A minibinder and its variants against a DUF6933 protein

The starting design was a 94-residue minibinder that laid its single strand along strands of its target, a DUF6933 domain-containing protein from Mycoplasmatota. All structures and binding effects described here were predicted by computation, not measured.

Target sequence: MYAWHAHFLKRSGKNLLVLMHDLSRFTVVFYGLKKSHIKELYPMISVGVMNAMMDAGIPLDAIGAYVDRRPESFSFNKTKHRTLVARLNKAVEMVDHILGTDGYHPDSIEQRHAGLFCNELLVCEDNYKVCYHPEEKLREYLELLIK

Starting binder sequence: GPPRQSAAELRSILERVLPILRGERELYAEAVLQILVASGGDFTVGLRWVSPEEAASPEDEREALEIAADVVRRMRPEDREELARAMEEVAREQ

The binder's strand, Phe43 to Val50, formed backbone hydrogen bonds with target Tyr2, Trp4, Ala6 and Phe8 on one side and target Ser73, Ser75 and Asn77 on the other. Its second helix covered target Phe8, Ile38, Leu41 and Phe76, and its fourth offered acidic groups to target Lys78. Each step mutated the parent, the best binder so far, and mutations were carried forward only where stated.

Val32 to Ala with Trp49 to Tyr left the ranking about the same. Position 32 had no steady contact in either form. Tyr49 kept most of the tryptophan's partners, giving up target Ile45 but hydrogen bonding to target Ser46, so a smaller aromatic ring appeared adequate.

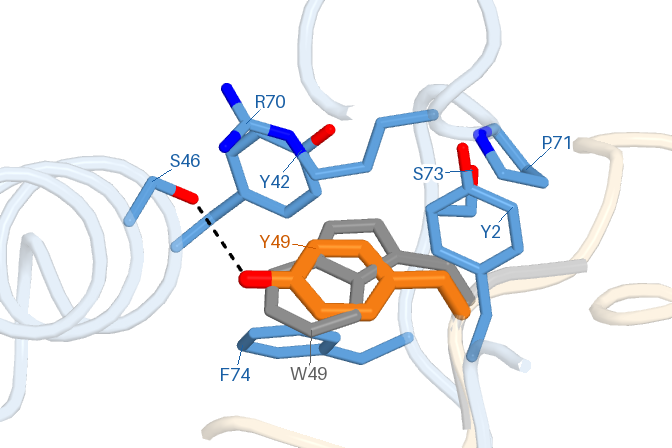
Trp49 to Tyr among target Tyr2, Tyr42, Ser46 and Phe74, with the old side chain gray, the new one orange and target residues blue. Dashes in these pictures mark polar contacts in a single prediction; the text follows the consensus of the predictions, so the two can differ.

Val37 to Leu, Phe43 to Thr and Asp60 to Ala together ranked better and were carried forward. The longer Leu37 left target Phe8, kept target Ile38 and reached target Asn15 and Leu33. Thr43 held the backbone bond to target Phe8 without packing against it, while binder Leu36 now met that ring. Ala60 lost a hydrogen bond to target Ser75. Better helix packing may have outweighed the losses, though no mutation was tested alone.

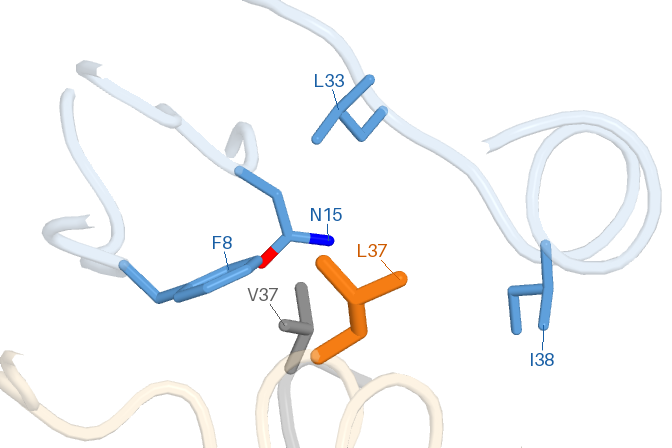
Val37 to Leu beside target Phe8, Asn15, Leu33 and Ile38.

Ser12 to Arg, in the first helix, made no appreciable difference to predicted binding. Neither side chain engaged the target consistently.

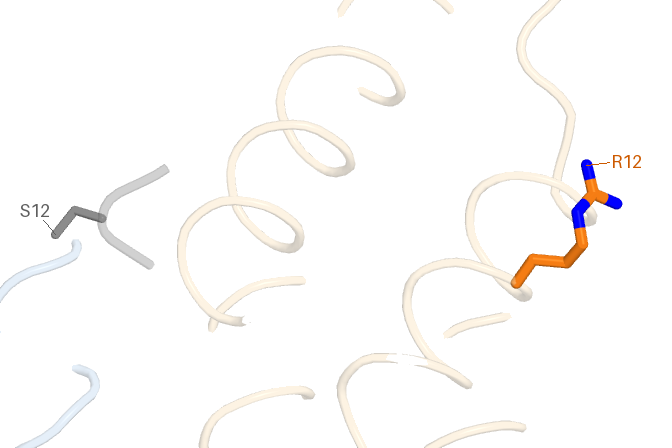
Ser12 to Arg, with the old binder laid onto the new pose and no target residue nearby.

With Ala29 to Leu, Gly46 to Asn and Pro52 to Ala, predicted binding was weaker. Leu29 kept target Phe76 but lost target Phe74, and Ala52 only grazed target Glu72, where proline had rested. Asn46 preserved its backbone bond and added packing against target His5 and Asn77. Binder Val32 also left target Phe76, suggesting that bulk at 29 displaced the helix.

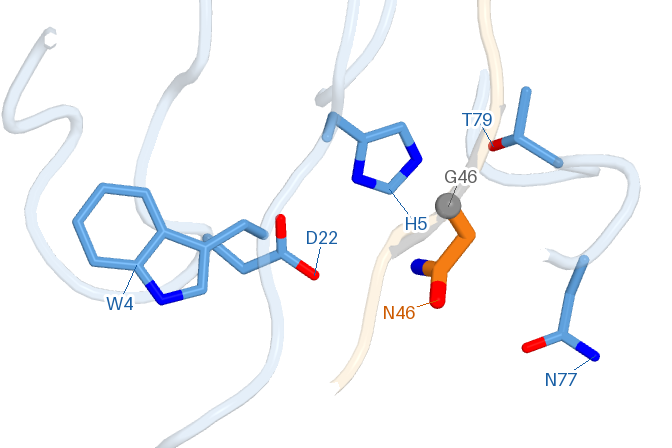
Gly46 to Asn near target His5, Asp22 and Asn77.

Arg16 to Trp, Pro52 to Leu and Ile67 to Asp ranked far worse, and the binder could not be placed reliably. Ile67, in the fourth helix, had lain against target Phe76, Asn77 and Lys78, where burying a carboxylate would probably be costly. Arg16 had no steady partner and Pro52 had touched target Glu72, but either mutation could have contributed.

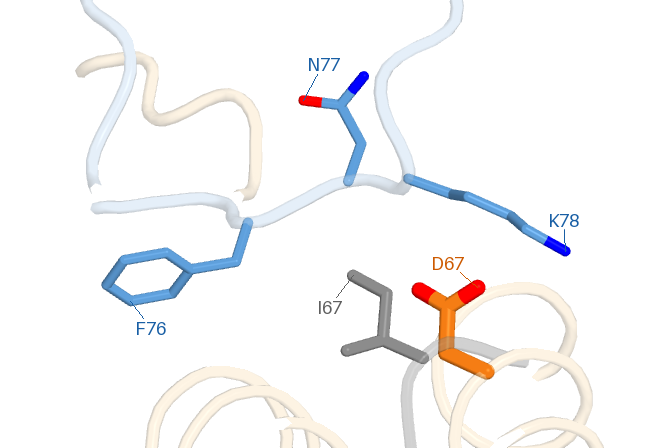
Ile67 to Asp with target Phe76, Asn77 and Lys78.

The predicted effect of Leu37 to Asp was negative. Aspartate formed a salt bridge with target Lys10 and a hydrogen bond with target Asn15, but abandoned target Leu33 and Ile38. Polar pairs must compete with water, and these apparently did not repay the lost hydrophobic contact.

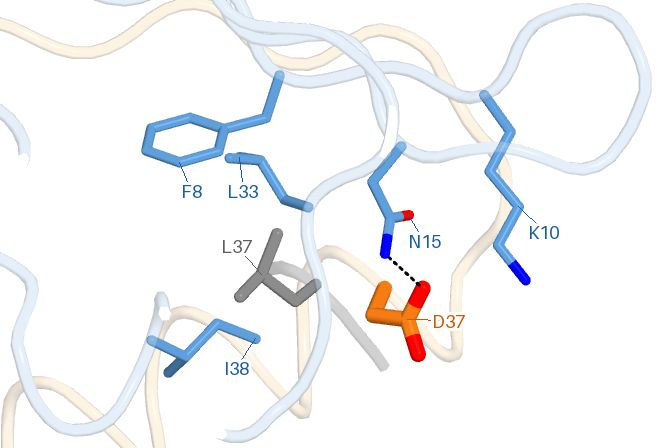
Leu37 to Asp amid target Lys10, Asn15, Leu33 and Ile38.

Gly46 to Pro, Arg48 to Met and Asp70 to Ala made predicted binding much weaker. Proline touched target His5, Asn77, Thr79 and Lys80, but it has no amide hydrogen, and the backbone bond to target Asn77 disappeared. Met48 retained the arginine's contacts, while Ala70 lost the salt bridge to target Lys78. Interrupted strand pairing was a plausible cause, though not an isolated one.

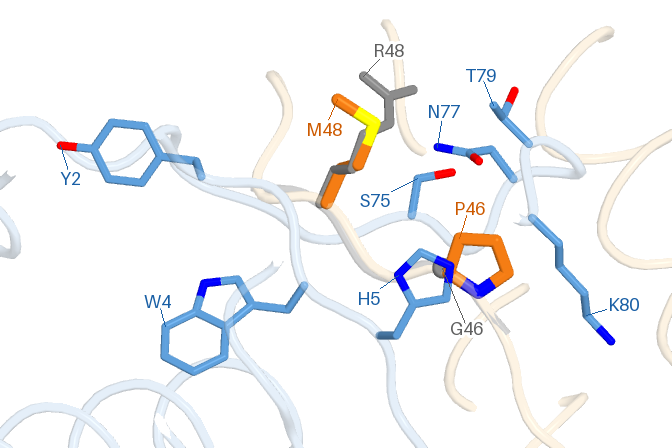
Gly46 to Pro and Arg48 to Met alongside target His5, Ser75 and Asn77.

Leu37 to Phe ranked level with the parent. The ring kept the leucine's partners and added target Phe8 and Lys34. The site evidently accepted a larger hydrophobic group without rewarding it.

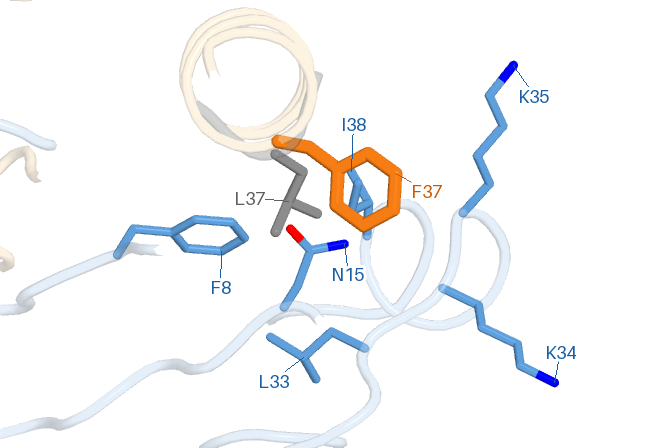
Leu37 to Phe among target Phe8, Leu33, Lys34 and Ile38.

Ala29 to Val, Leu36 to Arg and Ser51 to Asn had a strongly negative predicted effect, leaving no dependable model of the complex. In the parent, Ala29 faced target Phe74 and Phe76, Leu36 faced target Phe8, and Ser51 was peripheral. Either branching at the first site or charge at the second could have unsettled the helix on this aromatic surface.

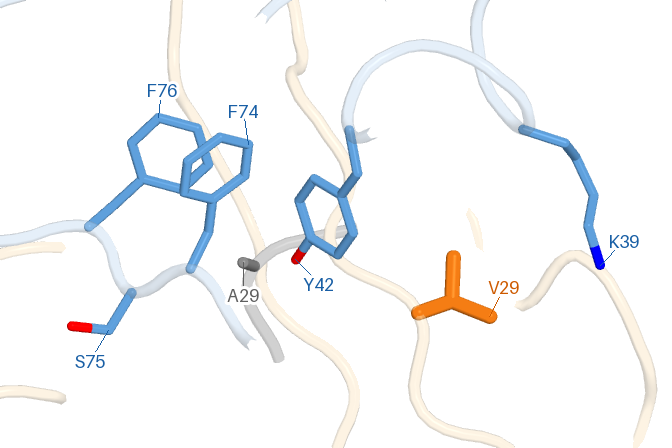
Ala29 to Val, with the variant laid onto the earlier pose, near target Phe74 and Phe76.

A step combining Leu47 to Met, Ala55 to Leu and Glu63 to Thr ranked worse. Met47, in the strand, additionally reached target Ala6 and Leu19, and Leu55 settled against target Ser73 and Ser75. The shorter Thr63 lost a hydrogen bond to the backbone of target Lys78. That loss, or the cost of ordering a flexible methionine, may have exceeded the gain in packing.

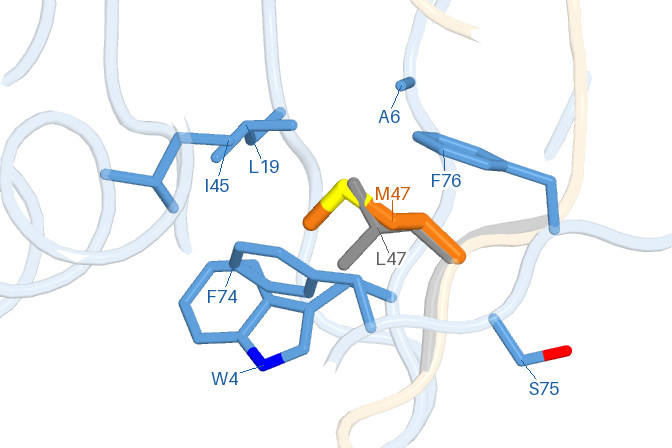
Leu47 to Met among target Ala6, Leu19, Phe74 and Phe76.

Leu33 to Phe with Gly41 to Leu gave stronger predicted binding, and both entered the parent. Binder Phe33 kept target Phe8 and Leu41 and extended to target Leu33, Ile38 and Phe76. Loop position 41 of the binder merely brushed the target before and after. Fuller occupation of the hydrophobic patch by the ring was therefore the likelier explanation, although the mutations were not separated.

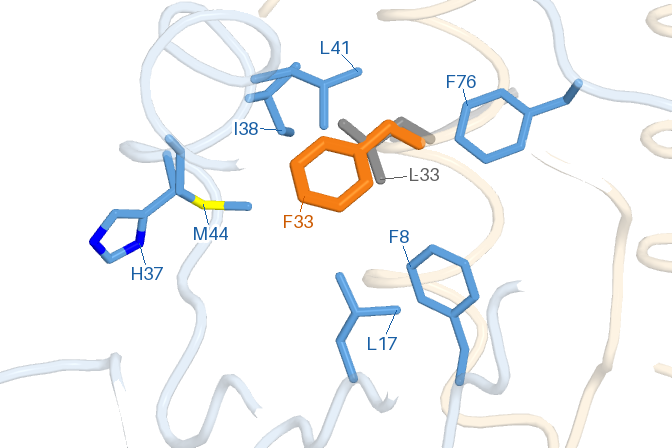
Leu33 to Phe facing target Phe8, Ile38, Leu41 and Phe76.

Leu36 to Glu, Leu37 to Glu and Gln94 to Met ranked far below this new parent. Glu36 still lay against target Phe8, now bringing charge to a nonpolar ring. Glu37 traded its packing for polar bonds to target Lys10 and Asn15, as aspartate had, and binder Phe33 lost target Phe76. The binder's terminal residue remained unengaged, so the two carboxylates were the probable cause.

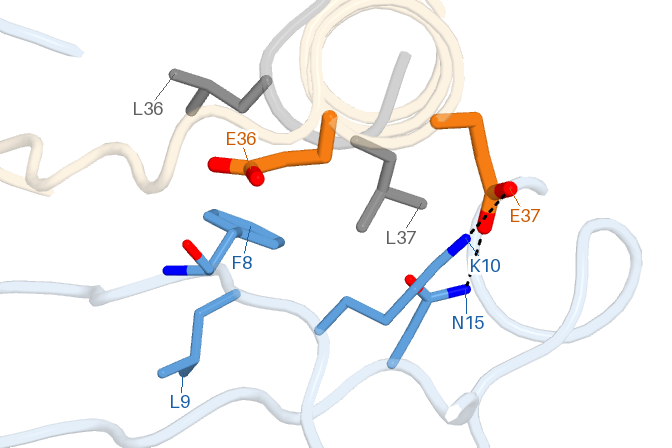
Leu36 to Glu and Leu37 to Glu near target Phe8, Lys10 and Asn15, with the old binder laid onto the new pose.

Predicted binding was essentially unchanged by Arg48 to Leu with Trp49 to Ile. Both strand positions kept their backbone bonds. Ile49 lost target Tyr42, Ile45, Ser46 and Val49 but held target Tyr2, Trp4, Arg70, Pro71 and Phe74, suggesting that the tryptophan's reach into the target helix was dispensable.

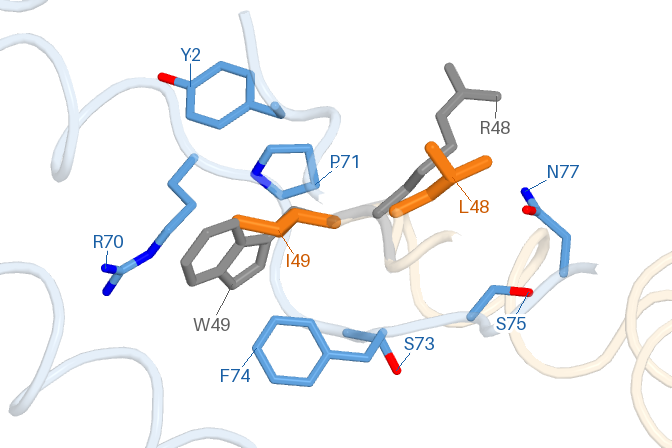
Arg48 to Leu and Trp49 to Ile beside target Tyr2, Pro71, Phe74 and Ser75.

Gln34 to Tyr, Thr43 to Ile and Gly46 to His had a neutral predicted effect. Tyr34 added contact with target Lys35, and Ile43 kept the backbone bond to target Phe8. His46 packed against target His5 and hydrogen bonded to target Asp22 while staying paired with target Asn77. There thus seemed to be room for a side chain at 46 if the backbone bond survived.

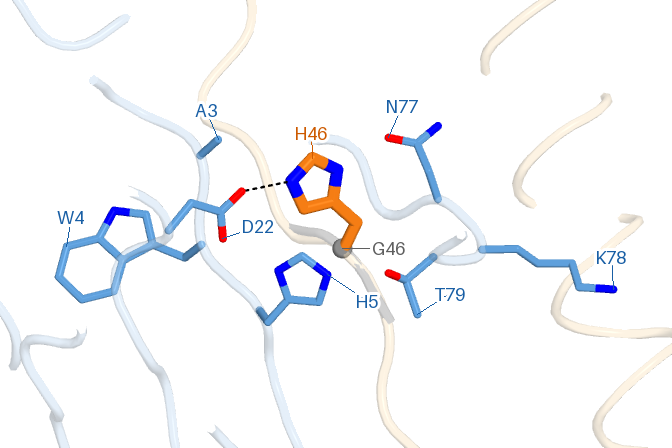
Gly46 to His near target His5, Asp22 and Asn77.

Ala29 to Leu with Arg48 to Met weakened predicted binding. Leucine again touched only one of the alanine's aromatic partners, this time target Phe74, and binder Asp42 lost its hold on target His7. Met48 preserved the contacts with target Ala3 and Ser75. This pointed toward crowding at 29 without excluding a cost from methionine.

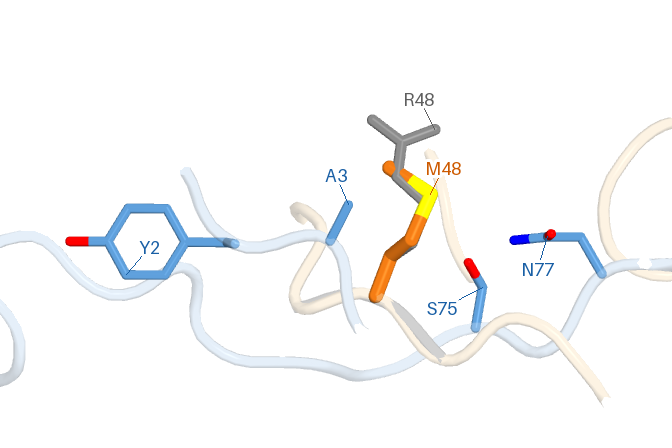
Arg48 to Met with target Tyr2, Ala3, Ser75 and Asn77.

Val90 to Leu ranked about the same as the parent. This conservative change in the fifth helix neither made nor removed a lasting target contact.

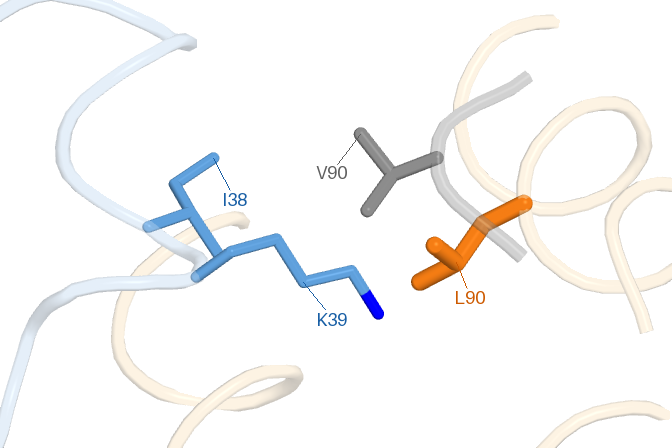
Val90 to Leu with target Ile38 and Lys39.

For Arg16 to Gly the predicted effect was positive, and the mutation was kept. Neither residue at this first-helix position had a steady target partner, and the only change elsewhere was that binder Asp42 left target Leu9. The contacts did not explain the gain.

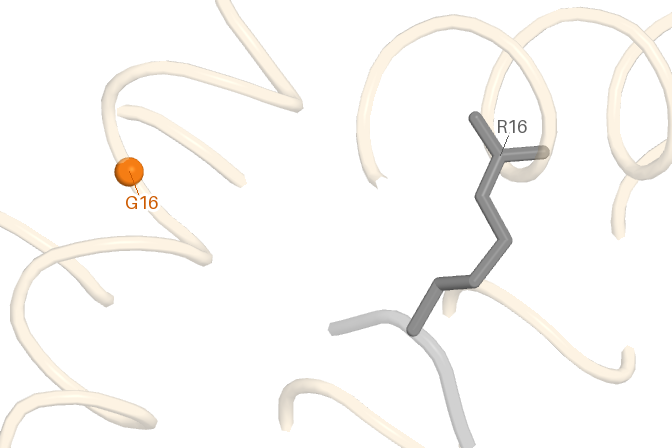
Arg16 to Gly, with the old binder laid onto the new pose and no target residue close enough to draw.

Leu47 to His with Ser51 to Tyr ranked far worse and yielded no trustworthy binding arrangement. Leu47 had rested on target Phe74 and Phe76 in the middle of the paired strand, where a polar imidazole would probably be poorly satisfied. A bulky tyrosine in the loop near target Pro71 and Ser73 might also have interfered.

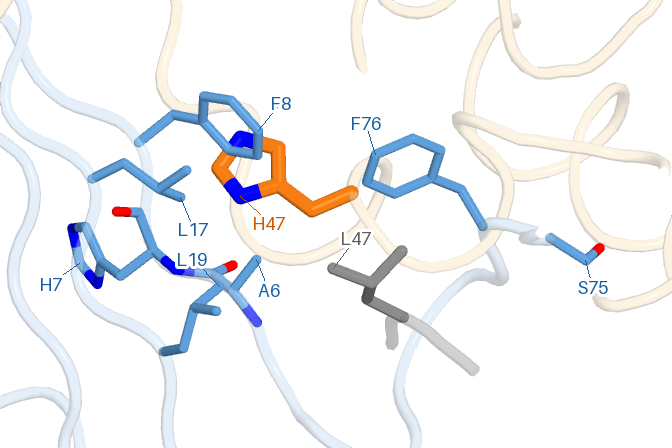
Leu47 to His, with the variant laid onto the earlier pose, near target Ala6, Leu19 and Phe76.

The best design overall carried Arg16 to Gly, Leu33 to Phe, Val37 to Leu, Gly41 to Leu, Phe43 to Thr and Asp60 to Ala. It ranked far better than the start, and its interface was predicted with confidence.

Final binder sequence: GPPRQSAAELRSILEGVLPILRGERELYAEAVFQILLASGLDTTVGLRWVSPEEAASPEAEREALEIAADVVRRMRPEDREELARAMEEVAREQ

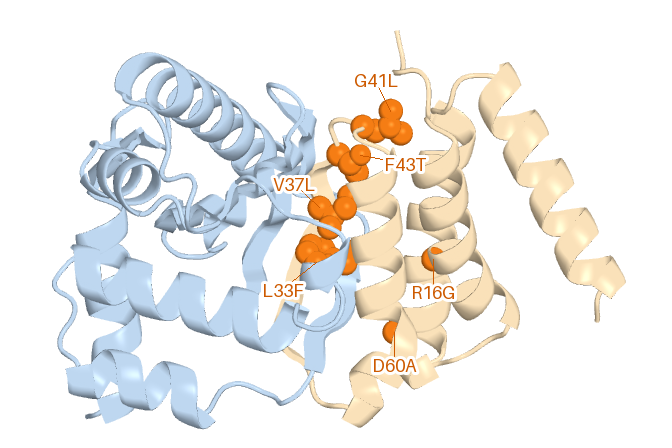
The final complex, with the target pale blue, the binder pale orange and side chains that differ from the start as orange spheres.

Against this target, the predictions favored a binder strand with unbroken backbone pairing from 43 to 50, with leucine at 47 against target Phe74 and Phe76. Binder position 49 accepted tryptophan, tyrosine or isoleucine, and 46 accepted glycine or histidine. On the second helix they favored a small alanine at 29, phenylalanine at 33, leucine at 36 and leucine or phenylalanine at 37, covering the hydrophobic surface around target Phe8. On the fourth helix they favored keeping Ile67 against target Phe76 and Glu63 bonded to the backbone of target Lys78.

The clearest thing to avoid was an acidic residue at binder position 37, even one that formed a salt bridge. Judged only from combined mutations, the predictions also disfavored charge at 36 or 67, larger residues at 29, proline at 46 and histidine at 47.